# Reading a nanobody interface, one mutation at a time

The surface our nanobody covers is rich in arginine, running from a helix across a loop and onto neighbouring strands. It belongs to a DNA binding domain-containing protein from Actinomadura.

Target: MPDHLDVPASMRMFTVEEAMSLLKLGRNTIFEEIRARRLRSVKRGRSRRIPGSAIAEYIALLEHETEVAA

Starting nanobody: QVQLQESGGGLVQAGGSLRLSCAASGRTSSISDMGWFRKAPGKEREFVAAIILEEDYIYYADSVKGRFAFSRDNAKNTVYLQMNSLKPEDTAVYYCVAEVARPISGGIYDLEDYWGQGTQVTVSS

Modelled complex:
């Protein structure tokens, strides 16, 4: 039974362009973070998507790096 | 499975040039992205340059923009990295990497990395 029509934002799938806007990062930087596996992504068919949970994980990673760097 | 074979590394004086090649073999139709990382002694592995094959979009780390040029063969099984104006800080083992799409469920594909063995680039001052 497909019941994912009303999922929390953390469970939604975003385009690269949407992730750029949410994180305030350039396209080059987004792909660098994806390639470094710091920002998780998947493919839906031929299209790359960034899950909302991956955005949350990425923000948590940045917060952790700030804590250890301090 | 995907296998990657790098070539073109070596020793060069600062200001010089080298051209790296990476030939992919095996199940290459599953490759979504190909690129280069480098690892220098005492440093973490660092992204250099890559291409998203479906979009024909090439992207670079800031440290190499304007000096390095990524290209590919029309057959799309081989990529190149032209490295110009080389500096001692470019000294590293350069790895070819392929991002491979693996189906998981409902038209969604996970992304997995396959790495070459690496090729040494040494830039003397």
């Amino acid at each position: 039974m497909p019941d994912h029509l009303d999922v929390p934002a953390s469970m939604r799938m975003f385009t690269v362009e949407e992730a750029m806007s949410l994180l305030k990062l350039g396209r080059n930087t987004i792909f660098e973070e994806i390639r470094a596996r710091r920002l998780r992504s998947v493919k839906r068919g031929r299209s790359r998507r960034i899950p909302g949970s991956a955005i949350a994980e990425y923000i948590a990673l940045l917060e952790h790096e700030t804590e250890v760097a301090a | 499975q995907v296998q990657l074979q790098e070539s073109g590394g070596g020793l060069v004086q600062a200001g010089g040039s080298l051209r790296l090649s990476c030939a992919a073999s095996g199940r290459t139709s599953s490759i979504s992205d190909m690129g280069w990382f480098r690892k220098a002694p005492g440093k973490e592995r660092e992204f250099v340059a890559a291409i998203i094959l479906e979009e024909d979009y090439i992207y670079y780390a800031d440290s190499v923009k304007g000096r390095f040029a990524f290209s590919r063969d029309n057959a799309k099984n081989t990529v190149y990295l032209q490295m110009n104006s080389l500096k001692p800080e470019d000294t590293a083992v350069y790895y070819c990497v392929a991002e491979v799409a693996r189906p998981i469920s409902g038209g969604i594909y996970d992304l997995e990395d396959y790495w070459g063995q690496g090729t040494q680039v040494t830039v003397s001052s």

All structures and binding outcomes here come from computation, not from measurement. Numbering runs sequentially along each chain, with no antibody scheme. Every mutation is in the binder, and each step is compared with the baseline, the best design so far.

## Step 1: L111Y

In CDR3, L111 rests against the target's S41, V42 and K43. Is L111Y a good idea or a bad one for binding?

Result: A good idea; predicted affinity rises, and this becomes the baseline. Tyrosine keeps those contacts and adds the target's R48, probably because its broad ring reaches further. Elsewhere, binder Y57 gains a hydrogen bond to the target's N28 backbone.

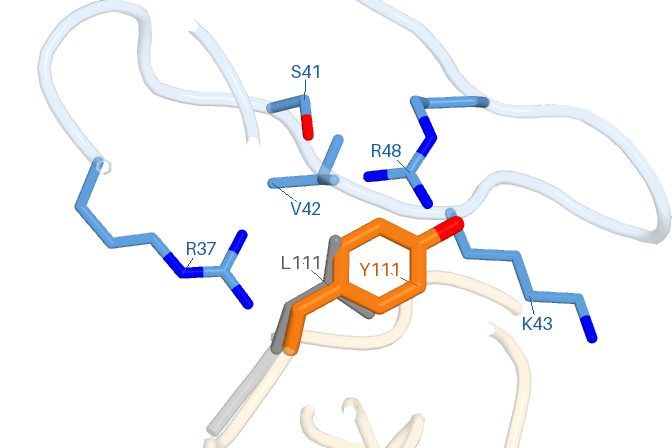
L111Y beside target R37, S41, V42, K43 and R48, with the old side chain gray, the new one orange and the target's residues blue. The close-ups each come from a single predicted structure, whose polar contacts are dashed; the text goes by what most predictions agree on, which may be fewer bonds.

## Step 2: D33E and V97F

D33 in CDR1 lies against target R35 and forms a salt bridge with it, while V97 in CDR3 only grazes it. Do D33E and V97F make a better or a worse binder?

Result: A better binder, by prediction, and both mutations join the baseline. E33 keeps the salt bridge, F97 settles against R35, and binder Y59 gains a hydrogen bond to the target's F31 backbone. Aromatic rings pair well with arginine, but we cannot credit either mutation alone.

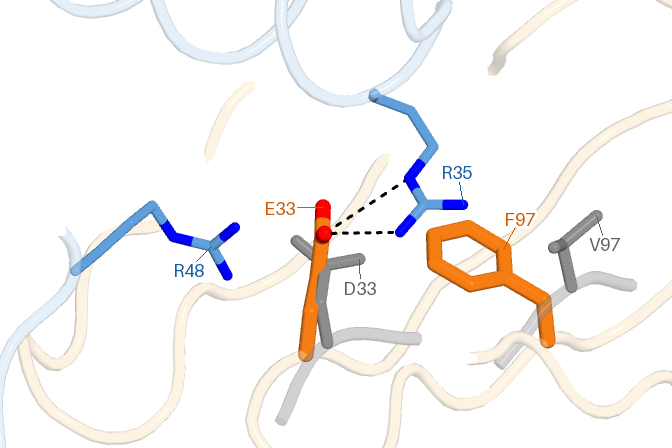
D33E and V97F with target R35 and R48.

## Step 3: Y59V and E99D

Y59 in CDR2 covers target N28, F31 and E32. E99 in CDR3 forms salt bridges with target R35, R37 and R48. Would Y59V with E99D bind more weakly or more strongly?

Result: Far more weakly, the prediction says, with no reliable bound arrangement. Both side chains shorten, so lost reach at either could be responsible.

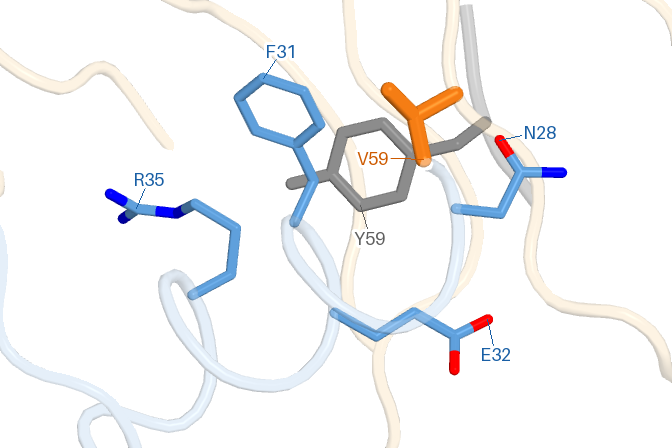
Y59V with target N28, F31, E32 and R35.

## Step 4: F97L and D113Q

F97 leans on target R35, and D113 in CDR3 pairs its charge with R35 and R37. F97L with D113Q: good idea or bad?

Result: Bad; predicted binding drops sharply, and the complex becomes uncertain. Removing a ring and a negative charge together may leave R35 poorly partnered.

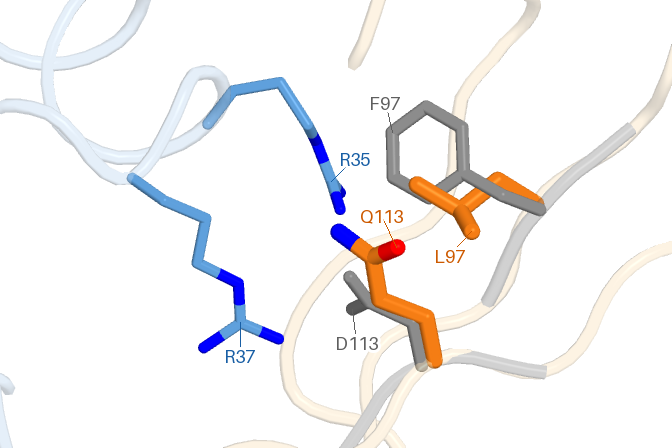
F97L and D113Q with target R35 and R37.

## Step 5: Y57E

Y57 in CDR2 lies across target R27, N28 and F31, hydrogen bonding to the N28 backbone. Does Y57E give a better binder or a worse one?

Result: A far worse one is predicted, without a trustworthy docking position. Glutamate might attract R27, but apparently cannot replace the ring's broad contact with the helix.

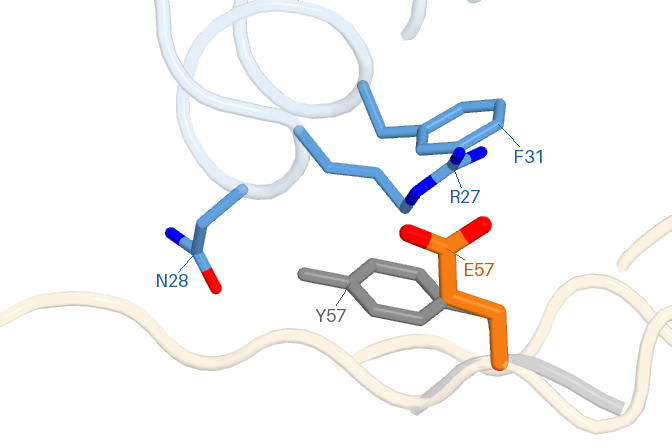
Y57E, laid onto the baseline's pose, with target R27, N28 and F31.

## Step 6: Y57Q and Y111R

Y57 sits on the target's helix, and Y111 on its S41, V42, K43 and R48. Would Y57Q with Y111R bind more weakly or more strongly?

Result: Much more weakly, we expect; no convincing complex emerges. Losing the rings and adding positive charge near target arginines could both contribute.

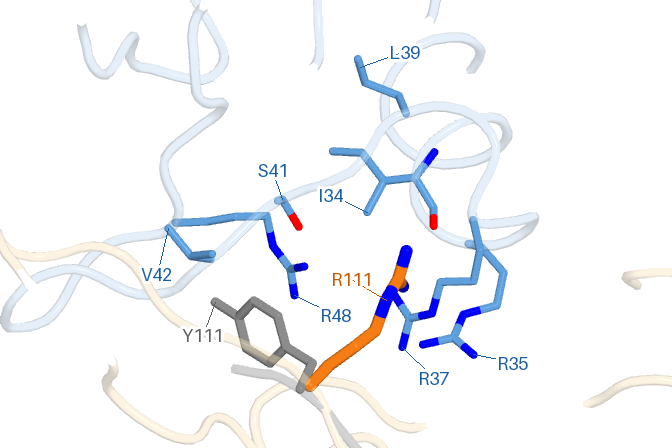
Y111R, laid onto the baseline's pose, with target residues including R35, R37 and R48.

## Step 7: Y109F and Y111R

Y109 in CDR3 touches target K43, and their backbones share a hydrogen bond. Y111 lies beside K43 too. Is Y109F with Y111R a good idea?

Result: No; computed affinity falls steeply. F109 keeps the backbone bond but loses the packing. R111 bonds to the target's I34 backbone and sits near R35, R37 and R48. Repulsion is plausible, though Y109F may share the blame.

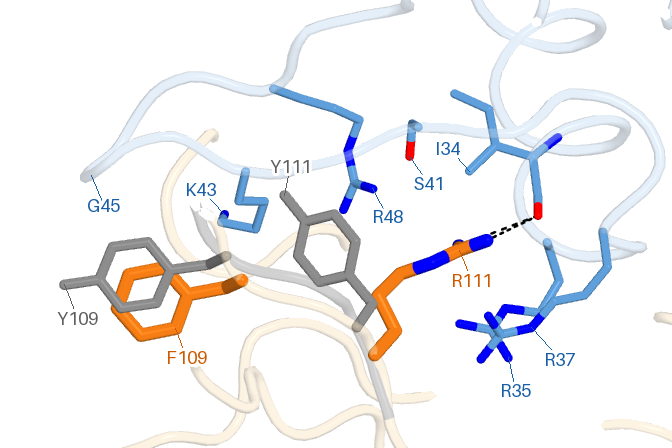
Y109F and Y111R with target residues including I34, R35, R37, K43 and R48.

## Step 8: Y111V

Y111 spans target S41, V42, K43 and R48. Does Y111V improve the binder or worsen it?

Result: It worsens predicted binding. Valine only brushes target R37 and K43, and seems too short to cover this patch.

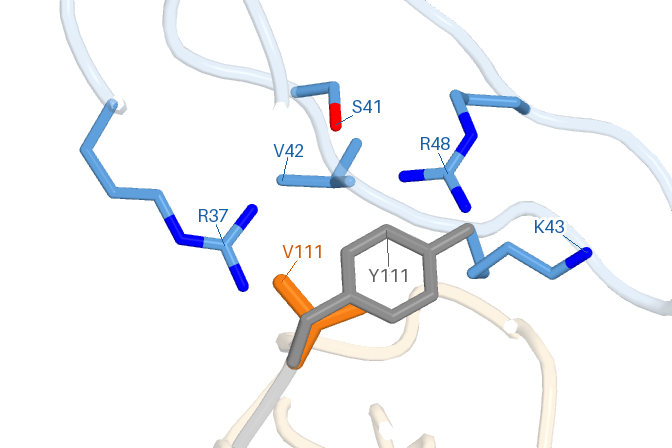
Y111V with target R37, S41, V42, K43 and R48.

## Step 9: I108M and D113P

I108 in CDR3 nestles against target V42 and R44, while D113 bridges to R35 and R37. Weaker or stronger with I108M and D113P?

Result: Far weaker in the model, which cannot place the binder with confidence. Proline removes a charge and constrains the backbone, but the more flexible methionine could also matter.

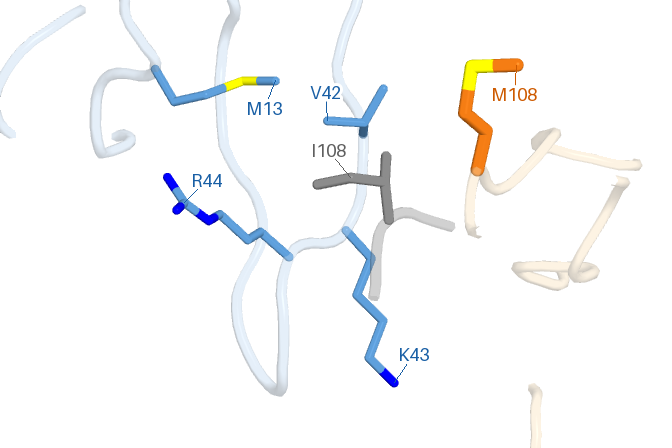
I108M, laid onto the baseline's pose, with target M13, V42, K43 and R44.

## Step 10: Y111H

Y111 lays its ring over target S41, V42, K43 and R48. Is Y111H, another ring, a good idea or a bad one?

Result: A bad one, with a large predicted drop. Histidine holds no lasting target contact, and binder Y109 stops packing against K43. A smaller, more polar ring evidently suits this patch poorly.

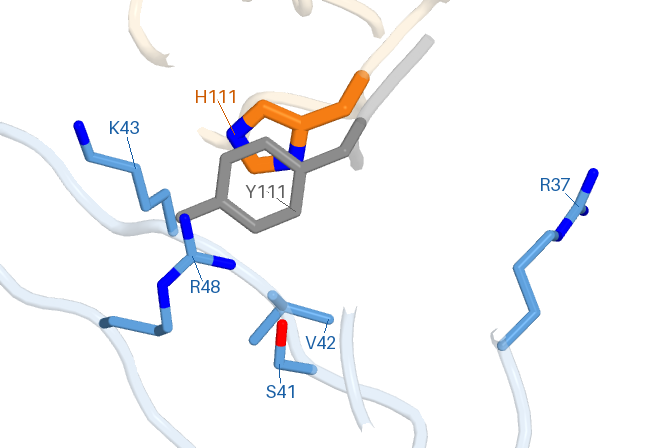
Y111H with target R37, S41, V42, K43 and R48.

## Step 11: Y59E

Y59 contacts target N28, F31 and E32 and bonds to the F31 backbone. Does Y59E make a better or a worse binder?

Result: A much worse binder, by prediction, with no dependable placement. The ring is gone, and the new charge may repel E32, an acidic spot on this basic surface.

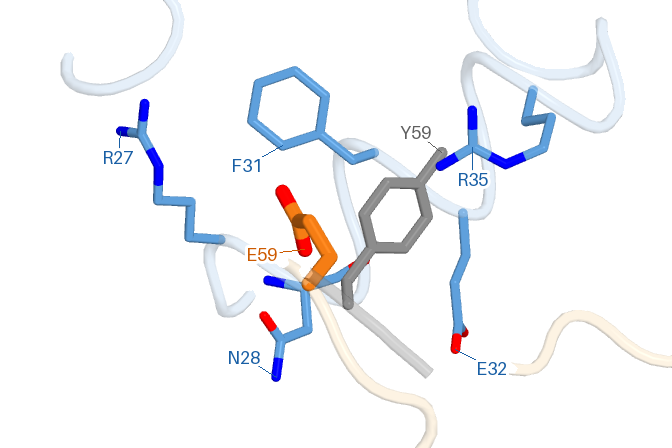
Y59E with target R27, N28, F31, E32 and R35.

## Step 12: E54D

E54 in CDR2 makes only glancing contact with target R46. Would E54D bind more weakly or more strongly?

Result: Probably neither; the predictions are roughly equal, and the baseline stays. Aspartate skims target K43 and R46, suggesting that side-chain length matters little at this edge.

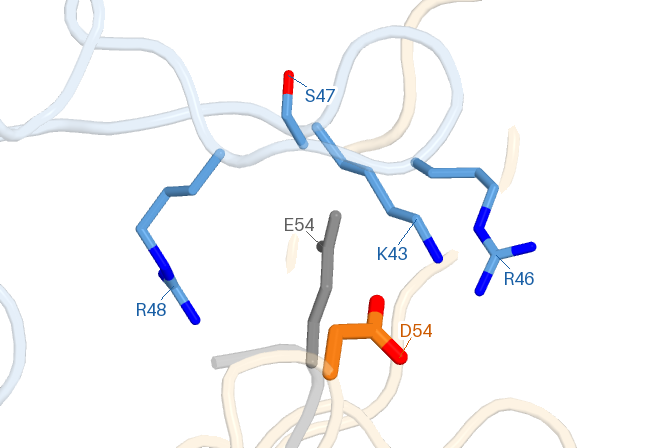
E54D with target K43, R46, S47 and R48.

## Step 13: Y59I

Y59 rests on the helix at target N28, F31 and E32. Y59I: good idea or bad?

Result: Bad; predicted binding falls a long way, leaving no credible bound position. Isoleucine adds no charge, so the likely problem is losing tyrosine's shape and reach.

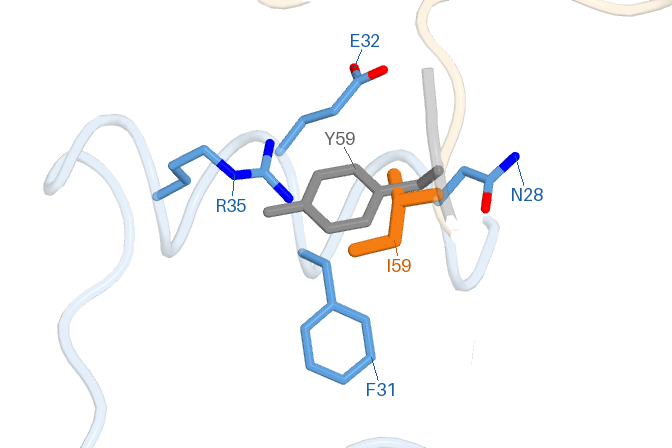
Y59I with target N28, F31, E32 and R35.

## Step 14: G107S and Y111E

G107 in CDR3 shares a backbone hydrogen bond with target G45, and Y111 covers the S41 to K43 stretch and R48. Do G107S and Y111E give a better or a worse binder?

Result: Far worse, as computed. S107 loses the bond, E111 packs only against K43, and binder I108 slips off target V42. Either mutation might loosen CDR3, despite the seemingly suitable negative charge.

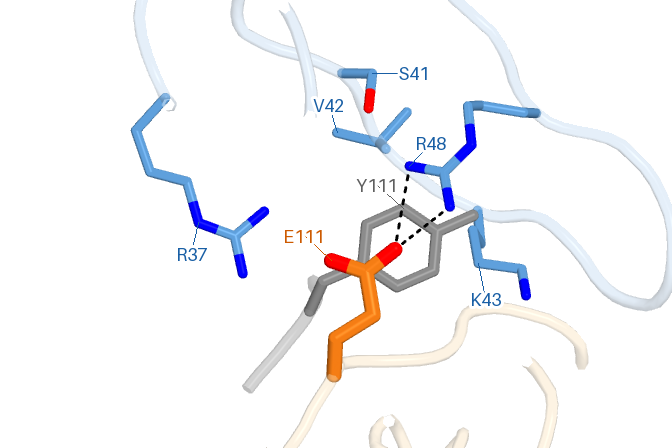
Y111E with target R37, S41, V42, K43 and R48.

## Step 15: Y59F and Y111L

Y59 bonds to the target's F31 backbone and touches N28, while Y111 reaches target R48. Would Y59F with Y111L bind more weakly or more strongly?

Result: Much more weakly, the model suggests. F59 lies against target F31, E32 and R35, without that bond or N28. L111 keeps only V42 and K43. Because this undoes step 1, we cannot pin the loss on the missing hydroxyl at 59.

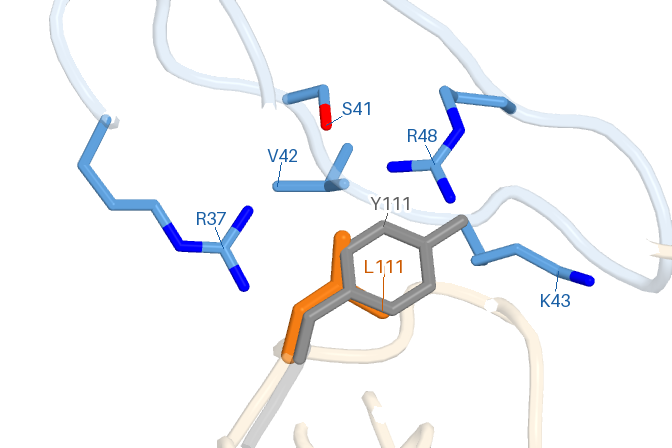
Y111L with target R37, S41, V42, K43 and R48.

## Step 16: F97Q

F97 presses against target R35. Is F97Q a good idea or a bad one?

Result: A bad one; expected binding drops heavily, and no pose is convincing. Since the starting valine did allow a complex, this site probably needs nonpolar character more than it strictly needs a ring.

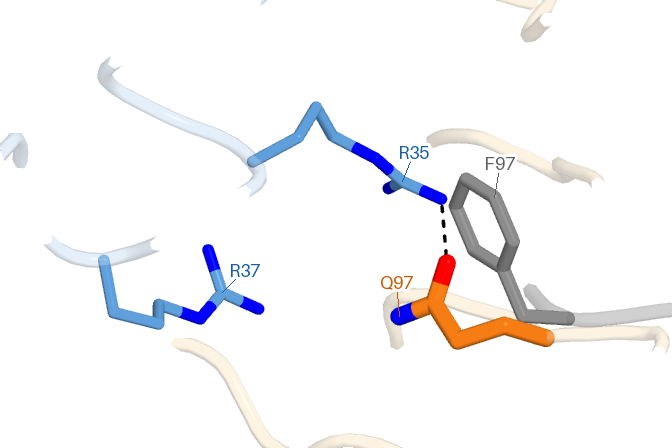
F97Q with target R35 and R37.

## Step 17: D110S

D110 in CDR3 just brushes target S41. Does D110S make the binder better or worse?

Result: Neither; predicted binding stays comparable, and we keep the baseline. Serine makes no persistent target contact, so this charge seems to contribute little.

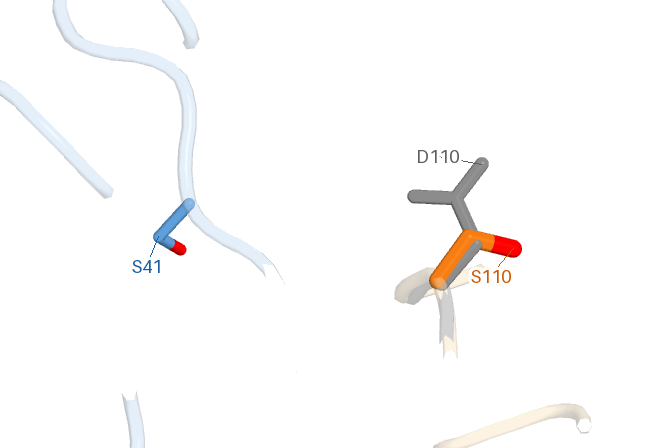
D110S with target S41.

## Step 18: Y111F

Y111 contacts target S41, V42, K43 and R48. Would Y111F bind more weakly or more strongly?

Result: Probably neither; the predictions are about level, and tyrosine stays. Phenylalanine keeps all these contacts, suggesting that the ring matters more than its hydroxyl. As in step 17, binder Y59 loses its hydrogen bond without evident cost.

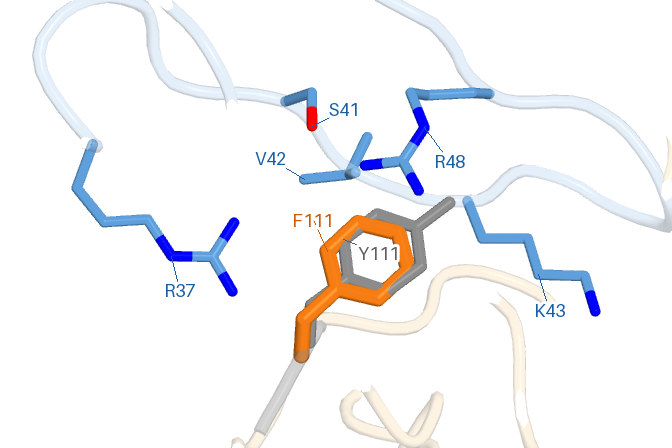
Y111F with target R37, S41, V42, K43 and R48.

## What does this target want?

The best design comes from step 2 and carries D33E, V97F and L111Y. It is predicted to bind far better than the start, with moderate confidence in its interface.

Final design: QVQLQESGGGLVQAGGSLRLSCAASGRTSSISEMGWFRKAPGKEREFVAAIILEEDYIYYADSVKGRFAFSRDNAKNTVYLQMNSLKPEDTAVYYCFAEVARPISGGIYDYEDYWGQGTQVTVSS

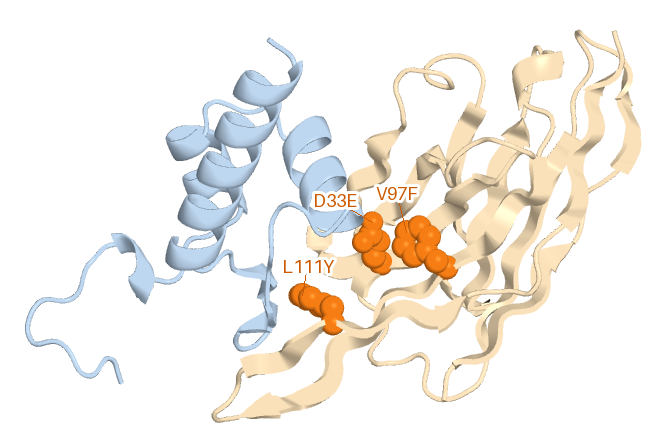
The final complex, with the target pale blue, the binder pale orange and side chains that differ from the start as orange spheres.

The predictions favor large aromatic side chains supported by well-placed acids. Binder Y57 and Y59 cover the helix around target F31. Position 111 does best with tyrosine or phenylalanine, spanning target S41, V42, K43 and R48. Position 97 favors a nonpolar partner for target R35, with phenylalanine joining framework F37 and F47 there.

Binder E33, E99 and D113 supply salt bridges to the cluster of target R35, R37 and R48, while G107 and Y109 pair their backbones with target G45 and K43. None of these was changed alone, so their individual importance is less certain. Binder positions 54 and 110 tolerate the modest changes tried.

The predictions argue against small or more polar replacements at 111, glutamine at 97, isoleucine at 59, and probably positive charge near the target's arginines. Above all, they discourage trading the rings at 57 and 59 for acids merely because the target is basic.